Q: Type III pantothenate kinase from Aquificaceae offers a site where charged side chains lie among hydrophobic ones, on strands, loops and helices. How does a minibinder cover the greasy parts while satisfying the charges?

Target: MRFLTVDVGNSSVDIALWEGKKVKDFLKLSHEEFLKEEFPKLKALGISVKQSFSEKVRGKIPKIKFLKKENFPIQVDYKTPETLGTDRVALAYSAKKFYGKNVVVISAGTALVIDLVLEGKFKGGFITLGLGKKLKILSDLAEGIPEFFPEEVEIFLGRSTRECVLGGAYRESTEFIKSTLKLWRKVFKRKFKVVITGGEGKYFSKFGIYDPLLVHRGMRNLLYLYHRI

Starting binder: MLERLEKRRKRYFNDEKFRSYVEETVKELKKNGNFGDIDFNFDGEYENEEEAEFFSQLISILLKKFDVDPGELRILLLEYLS

Predicted complex (target, then binder):
């Protein structure tokens, strides 16, 4: 049986085509590209962090049903669960499902997010700027700094504008991850599996298992909910 | 969507550099990464953690050589190595 999983993000729409448990195709499209694309008329499950675009998605994929936070079988231990993004819950569920009840989820995209699943519960984490956004914002705010694009620049001292900007942005991101992993290992007295996802996850794959389809694999596992929601 | 997939398949599977890089990377990972006899027969789910680690490293290495979306690369690798 063929169906789609759809992740409506702030910058892109990601679509996976499934046949049974087998992923057959995956596309990452800008919102503009998505509107120009043609899709098979299939059942679909989706998540969206951009509600204003969700109706346009329904126009292109009419059998889509969007999962809500409560549809994900993961307990949330968080001070403000009502404000928690569905994407963070979906990723935490997916990481728990495939990698265990004690797992750190690193989602690298527009934002760089590091979240903790402890004893099967979402506990929270940290959100900062993604690597591309750090570079873009810096060039917008600082006259004389050109726009650079993400690179793994591991140097101990920048000696050109390029090295200073790229090395600083990368170092800021990797030291954020390293220090957070060390902190949580110390505080919670255990070792966590680390799962990395997102389009910028390739820059941080040294920290754990890079699973670029993580959220889509999680949504696939919830296909039995299609007729209940 | 299906037309885009077919064009992508032709682009990469007809590219000798793509095929060569994949084959060399698999060989290197089996030699240096201690990934014995990995069976490429999985159906979009990892059967065990060793398979997940293998594909994670394979994708990460190849993304340093190819400018392609990580999710799209995963599909290409599943299809090519099956």
């Amino acid at each position: 049986m063929r169906f789609l999983t759809v992740d409506v993000g702030n910058s892109s729409v990601d679509i996976a085509l499934w046949e049974g448990k087998k992923v057959k195709d995956f596309l990452k499209l800008s919102h503009e590209e998505f509107l120009k694309e043609e899709f098979p008329k299939l059942k679909a499950l989706g998540i969206s962090v951009k509600q204003s675009f969700s109706e346009k998605v329904r126009g292109k994929i009419p059998k889509i049903k969007f999962l809500k936070k409560e549809n994900f079988p993961i307990q949330v231990d968080y001070k403000t669960p009502e404000t928690l993004g569905t994407d963070r819950v979906a990723l935490a569920y997916s990481a728990k499902k495939f990698y265990g009840k004690n797992v750190v989820v690193i989602s690298a995209g527009t934002a760089l997010v590091i979240d903790l699943v402890l004893e099967g519960k979402f506990k929270g984490g940290f959100i900062t700027l993604g690597l591309g956004k750090k570079l873009k914002i810096l060039s917008d705010l600082a006259e004389g700094i050109p726009e650079f694009f993400p690179e793994e620049v591991e140097i101990f001292l920048g000696r050109s504008t390029r090295e200073c900007v790229l090395g600083g942005a990368y170092r800021e991101s990797t030291e954020f991850i390293k220090s957070t992993l060390k902190l949580w290992r110390k505080v919670f007295k255990r070792k966590f599996k680390v799962v990395i996802t997102g389009g910028e996850g390739k820059y941080f794959s040294k920290f754990g298992i890079y699973d670029p389809l993580l959220v889509h694999r999680g949504m696939r596992n919830l296909l039995y909910l299609y007729h209940r929601i | 969507m299906l037309e885009r997939l077919e064009k992508r398949r032709k682009r990469y599977f007809n590219d000798e550099k793509f095929r060569s890089y994949v084959e060399e990377t698999v060989k290197e990972l089996k030699k240096n990464g201690n990934f014995g006899d990995i069976d490429f027969n999985f159906d979009g789910e990892y059967e065990n953690e060793e398979e997940a680690e293998f594909f994670s490293q394979l994708i990460s290495i190849l993304l340093k050589k190819f400018d392609v979306d990580p999710g799209e690369l995963r599909i290409l690798l599943l299809e090519y190595l099956s």

A: Initially, the binder's first helix lies against target Asp25, Leu27 and Glu37, while its third and fourth helices meet the target loop around Tyr210 and Pro212. All structures and outcomes here are computed, not measured. Each design modifies the current lead, and its replacements carry forward only if it takes over.

Q: Does Arg8→Lys/Leu63→Glu loosen the binder's hold?

A: Yes, the predicted hold is reduced. In the first helix, Arg8 forms a salt bridge with target Asp25 and hydrogen-bonds to target Phe26's backbone. Lysine keeps neither, perhaps for lack of arginine's forked tip. In the third helix, Glu63 stays against target Lys202 and adds a hydrogen bond to Tyr210, apparently too little compensation.

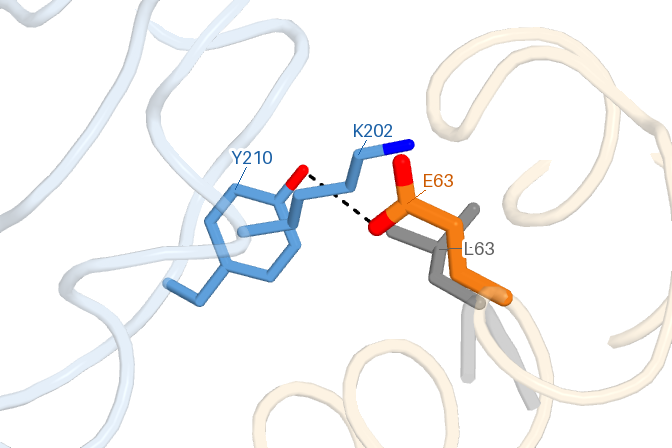
Leu63→Glu beside target Lys202 and Tyr210, with the old side chain gray, the new one orange and target residues blue. Throughout, dashed lines are the polar contacts of just the one model drawn; some don't hold up in repeat predictions, and the text doesn't count them.

Q: Can you tell me whether Ile59→Leu/Pro70→Ile improves or worsens binding?

A: It greatly worsens predicted binding. Ile59 in the third helix and Pro70 in the fourth both rest on target Tyr210 and Pro212. The variant has no reliable placement, so a poor fit there is only a guess.

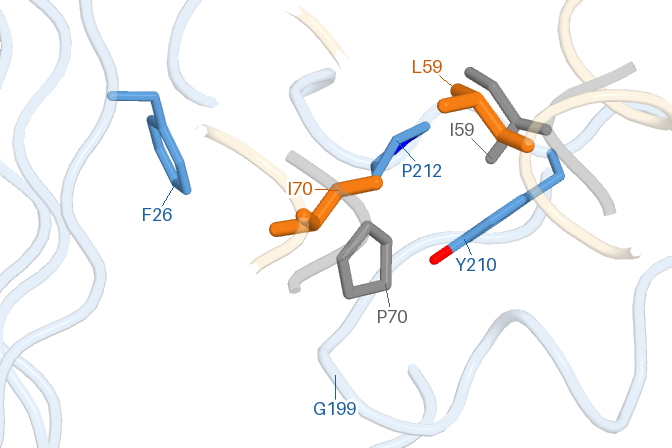
Ile59→Leu/Pro70→Ile near target Tyr210 and Pro212.

Q: Is Leu5→Val/Tyr46→Phe/Glu53→Ile/Ser56→Thr harmful or helpful to the complex?

A: Harmful, in the prediction. Val5 adds contact with target Leu27, Ile53 settles on target Ile209, and Thr56 keeps serine's hydrogen bond to target Tyr210's backbone. However, Phe46 in the binder's loop leaves target Arg217, and binder Arg8 and Glu49 lose their salt bridges, which may outweigh the extra packing.

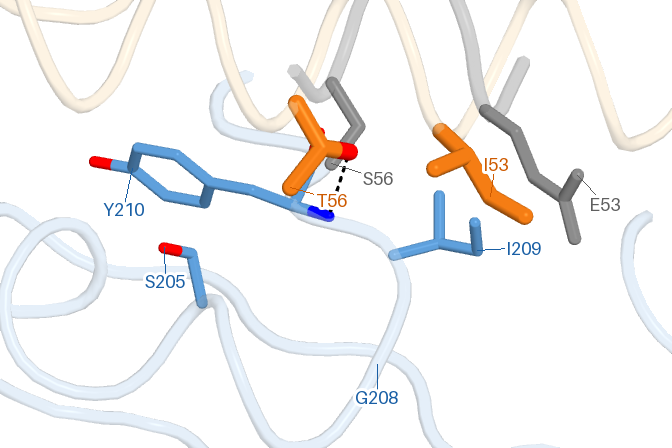
Glu53→Ile/Ser56→Thr near target Ser205, Ile209 and Tyr210.

Q: Assess whether Tyr46→Asp/Glu72→Thr is likely to gain or lose affinity.

A: It is expected to lose affinity. Asp46 gives up tyrosine's contact with target Arg217. In the fourth helix, Glu72 lies along target Phe26 and Leu27 and hydrogen-bonds to Lys28's backbone, whereas the shorter threonine only grazes Phe26.

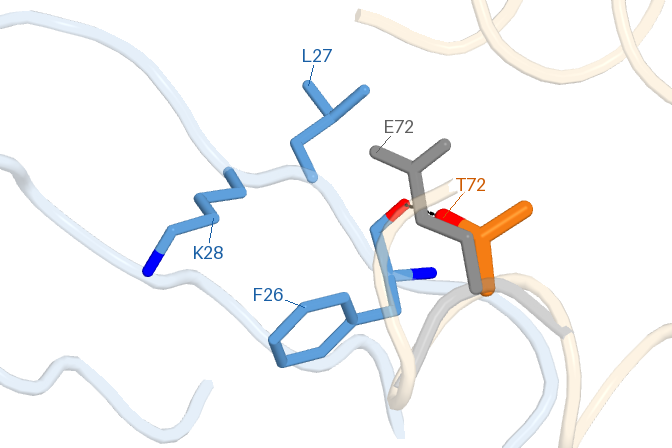
Glu72→Thr beside target Phe26, Leu27 and Lys28.

Q: Does Leu2→Asn/Glu53→Asp weaken the hold?

A: No, the predicted hold is essentially unaffected, and the current lead stays. Neither leucine nor asparagine at position 2 engages the target steadily, and Asp53 loses only a glancing touch on target Ile209.

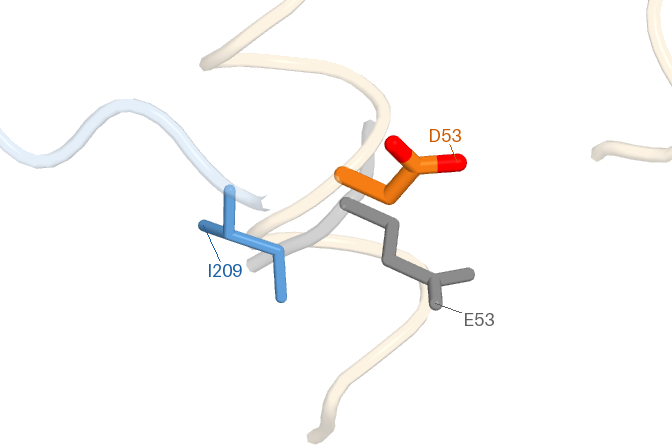
Glu53→Asp near target Ile209.

Q: Does Arg8→Trp/Tyr46→Lys/Pro70→Ala/Ile75→Phe improve or worsen binding?

A: It worsens it sharply in the model, leaving no dependable bound arrangement. All the original residues touch the target, including fourth-helix Ile75 on target Val23, Asp25 and Phe26. Bulky rings may fit badly, but no single replacement can be blamed.

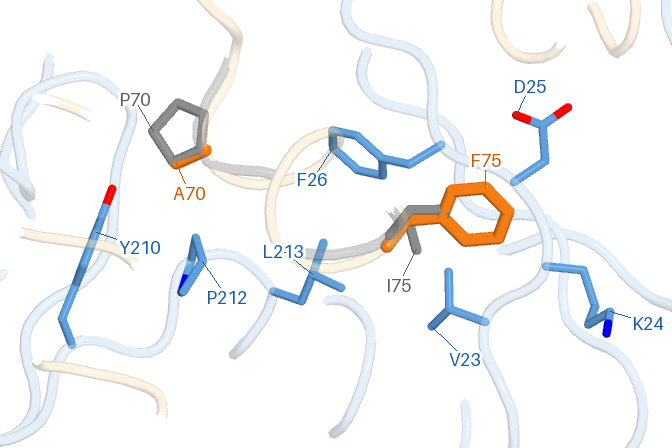
Pro70→Ala/Ile75→Phe near target Val23, Phe26, Tyr210 and Pro212.

Q: Is Leu2→Glu/Leu5→Phe harmful or helpful?

A: It is predicted to help, and becomes the current lead. Where Leu2 had no steady partner, glutamate pairs with target Arg2 and touches Leu17, despite the nearby negative Asp25. Phe5 lies against target Asp25 as leucine did. Binder Arg8 loses its bonds, while binder Arg9 gains one to target Lys24's backbone. The new charge pair may contribute, though neither replacement is tested alone.

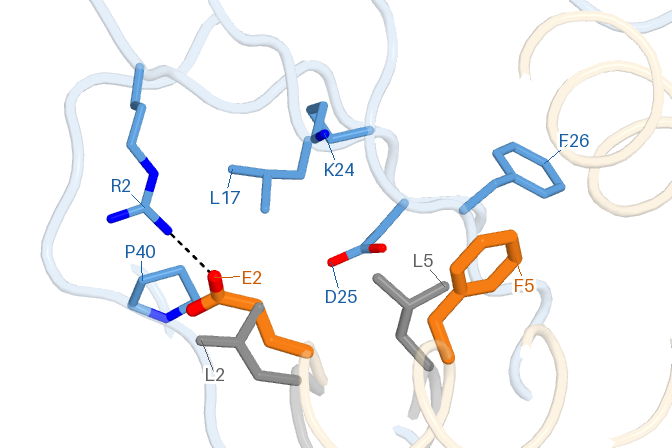
Leu2→Glu/Leu5→Phe near target Arg2, Leu17 and Asp25.

Q: Is Glu45→Gln/Ala52→Ile/Glu72→Thr/Arg74→Glu likely to gain or lose affinity?

A: It is likely to lose affinity, by the prediction. In the fourth helix, Glu74 turns a like-charge encounter with target Arg217 into a salt bridge, but sits near the target's negative Asp211. Gln45 meets target Lys21, Ile52 adds target Ile209, and Thr72 skims target Phe26 as before. These contacts don't clearly explain the loss.

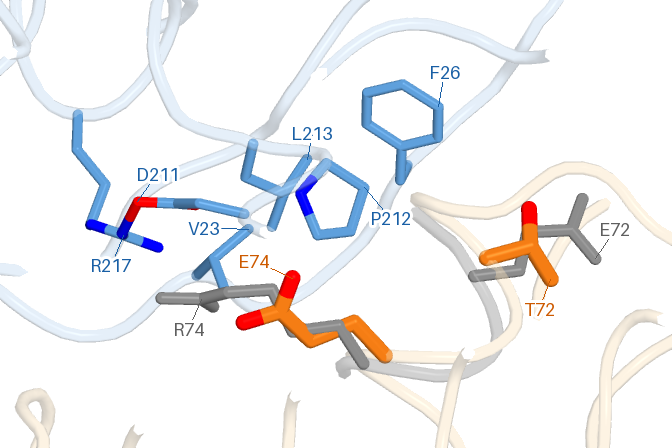
Glu72→Thr/Arg74→Glu near target Phe26, Asp211 and Arg217.

Q: Does Glu2→Arg/Phe5→Asp reduce the binder's grip?

A: Yes, the modelled grip is far weaker. Arg2 on the binder forfeits the salt bridge to the target's Arg2, and Asp5 presses a negative charge against target Asp25. Both charges seem mismatched to their surroundings.

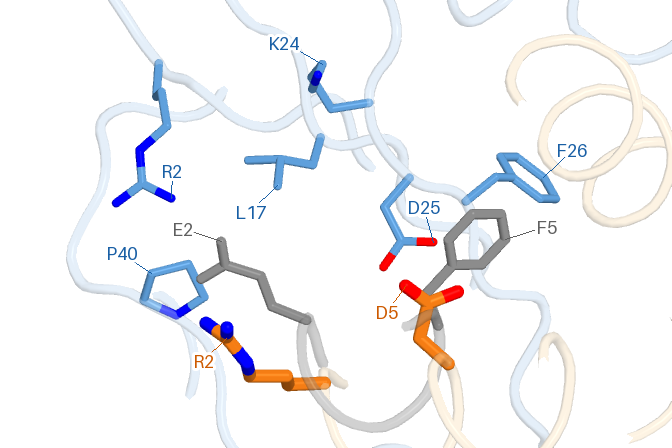
Glu2→Arg/Phe5→Asp near target Arg2, Leu17 and Asp25.

Q: Can you tell me whether Ala52→Ser/Glu53→Ser/Ser56→Arg/Arg74→Glu improves or worsens binding?

A: Predicted binding is much worse. The third-helix serines let go of target Tyr99 and Ile209. Arg56 pairs with target Asp211 but approaches the positive Arg217, while Glu74 sits near Asp211 without bridging to Arg217. With opposite charges so close together on the target, attracting one probably risks repelling the other.

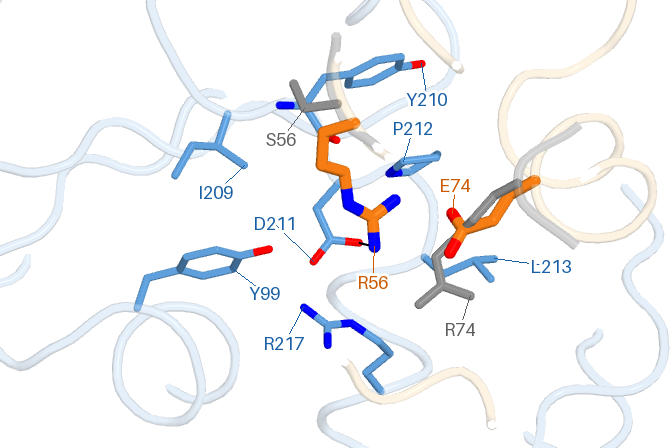
Ser56→Arg/Arg74→Glu near target Tyr210, Asp211 and Arg217.

Q: Is Phe5→Pro/Ile75→Thr harmful or helpful to the complex?

A: Harmful, as modelled. Pro5 still touches target Asp25 but may distort the first helix. Smaller and more polar than isoleucine, Thr75 keeps target Val23 and Asp25 while losing the hydrophobic Phe26 and Leu213.

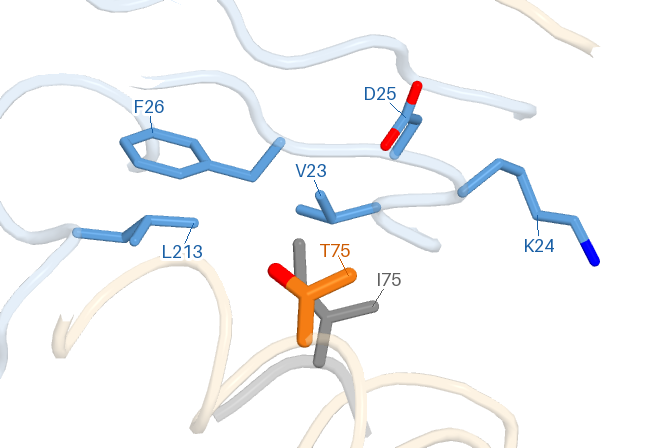
Ile75→Thr near target Val23, Asp25, Phe26 and Leu213.

Q: Assess whether Phe5→Val/Arg9→Tyr/Glu49→Asp/Arg74→Ile gains or loses affinity.

A: A loss is predicted. Tyr9 abandons arginine's salt bridge to target Asp25 and its bond to Lys24's backbone. The shorter Asp49 still pairs with target Lys193 but no longer reaches Ile209. Val5 adds target Leu27, and Ile74 stays on target Pro212 and Leu213 without a charge, yet the combination falls short.

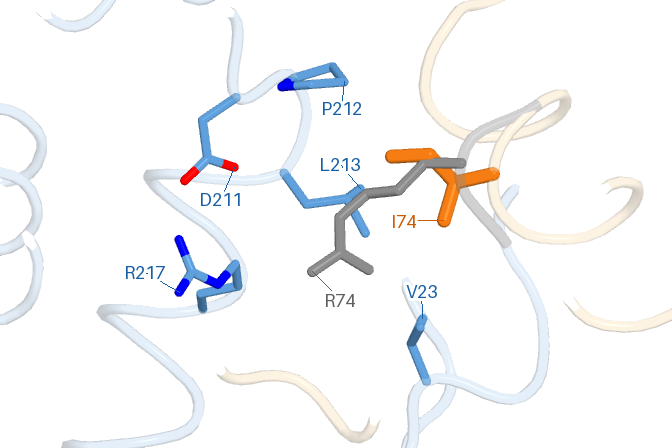
Arg74→Ile near target Pro212, Leu213 and Arg217.

Q: Does Arg9→Glu/Gly71→Met weaken the hold?

A: Yes, severely, in the prediction. In the fourth helix, Met71 rests on target Phe26, Pro212 and Leu213, which glycine scarcely reaches. Glu9, however, loses arginine's links to target Lys24 and Asp25. That charge reversal could be responsible, as could crowding by methionine.

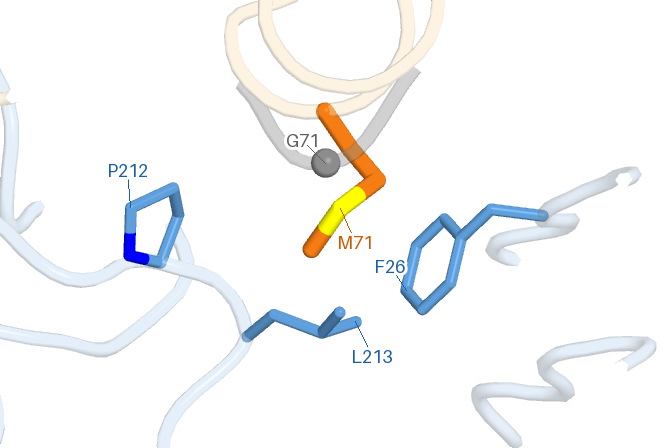
Gly71→Met near target Phe26, Pro212 and Leu213.

Q: Does Phe5→Tyr/Tyr46→Leu/Ile59→Pro/Arg74→Met improve or worsen binding?

A: It worsens computed binding. Tyr5 and Met74 keep their predecessors' packing, and Leu46 settles against target Arg217. Pro59 loses isoleucine's contact with target Tyr210 and Pro212 and may kink the third helix, making it a plausible cause.

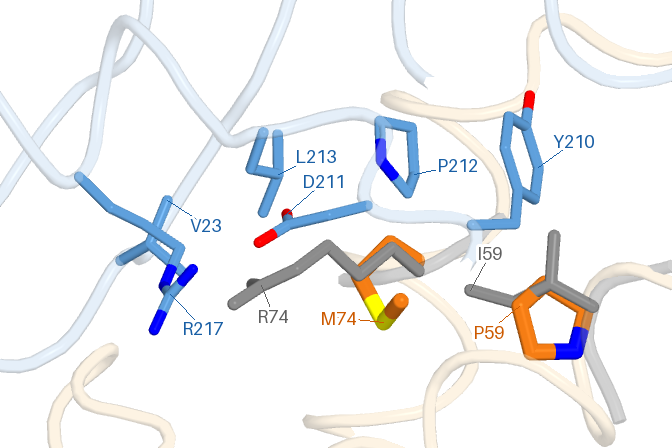
Ile59→Pro/Arg74→Met near target Tyr210, Pro212 and Leu213.

Q: Is Met1→Ile/Glu2→Arg/Arg4→Ile/Arg9→Ala harmful or helpful?

A: It is predicted to be harmful. Met1, at the binder's tip, touches target Leu27 and Phe39 and bonds through its backbone to Glu37 and Glu38. The new residues at 1, 2 and 9 have no steady partners. Ile4 loses its predecessor's salt bridge to target Glu37 and takes over some of Met1's contacts, suggesting that the helix slides.

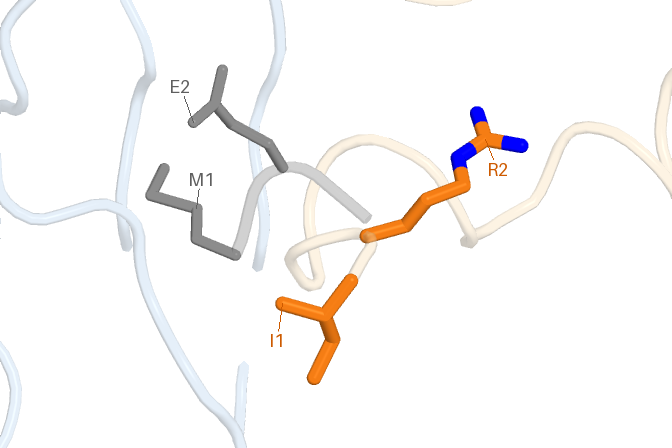
Met1→Ile/Glu2→Arg, with the old binder laid onto the new pose and no target residue close enough to draw.

Q: Is Phe5→Leu/Gly44→Ala/Pro70→Gly/Arg74→Tyr likely to gain or lose affinity?

A: It is expected to gain affinity, and becomes the current lead. Leu5 adds target Leu27. Where the loop's Gly44 hardly engages, alanine touches target Trp18 and makes backbone hydrogen bonds to Lys21 and Arg217. Gly70 largely withdraws from target Tyr210 and Pro212. Tyr74 covers target Pro212 and Leu213 without a positive charge near Arg217, though the isoleucine and methionine designs do that too and still lose. The credit belongs to the whole set.

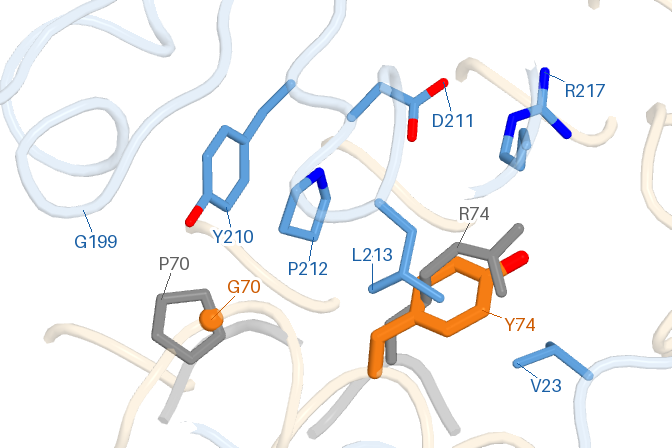
Pro70→Gly/Arg74→Tyr near target Tyr210, Pro212, Leu213 and Arg217.

Q: Does Arg4→Lys/Arg8→Asp reduce how well the binder holds on?

A: Yes, the predicted hold drops steeply. Lys4 stays on target Leu27 and Leu29 but loses the salt bridge to Glu37. Arg8, which in the current lead again bonds to target Asp25 and Phe26, becomes an aspartate with no steady contact. This acidic stretch of the target seems to prefer arginine.

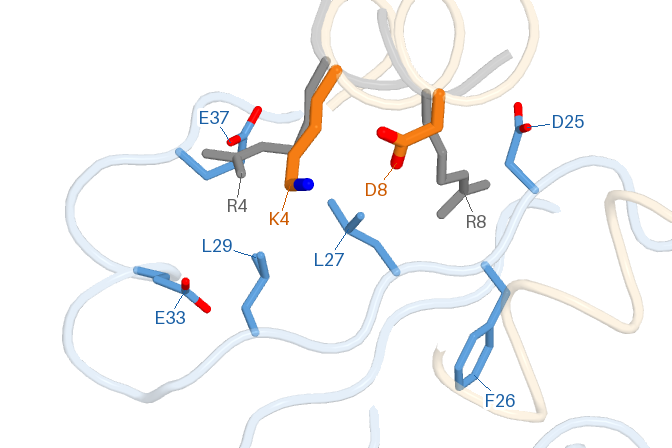
Arg4→Lys/Arg8→Asp near target Asp25, Phe26, Leu27 and Glu37.

Q: Which design is best overall?

A: The one carrying Leu2→Glu/Gly44→Ala/Pro70→Gly/Arg74→Tyr, with position 5 back at leucine. It is predicted to bind far better than the start, with a confidently modelled interface.

Final binder: MEERLEKRRKRYFNDEKFRSYVEETVKELKKNGNFGDIDFNFDAEYENEEEAEFFSQLISILLKKFDVDGGELYILLLEYLS

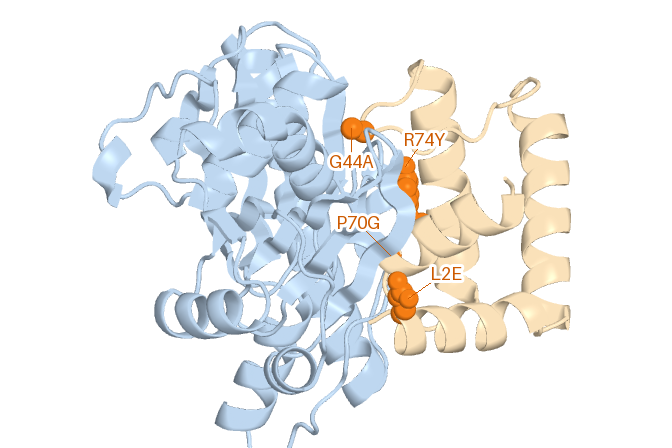
The final complex, with the target pale blue, the binder pale orange and side chains that differ from the start as orange spheres.

Q: What does this target want from a binder?

A: At the binder's N-terminal end, the predictions favor Met1 and Leu5 against target Leu27, and arginines at 4, 8 and 9 facing target Glu37 and Asp25. Glu2 is retained, although its salt bridge does not persist. Further along, they favor a small Ala44 whose backbone can bond to the target, Glu49 opposite target Lys193, and Ser56 bonding to target Tyr210's backbone. Ile59, Leu63 and Tyr74, with Gly70 nearby, cover the patch around target Tyr210, Pro212 and Leu213, while Ile75 covers target Val23 and Phe26.

They disfavor acids at binder positions 5, 8 and 9, prolines at 5 and 59, a polar residue at 75, and new charges between target Asp211 and Arg217. Because every design combines replacements, these preferences for individual positions remain inferences.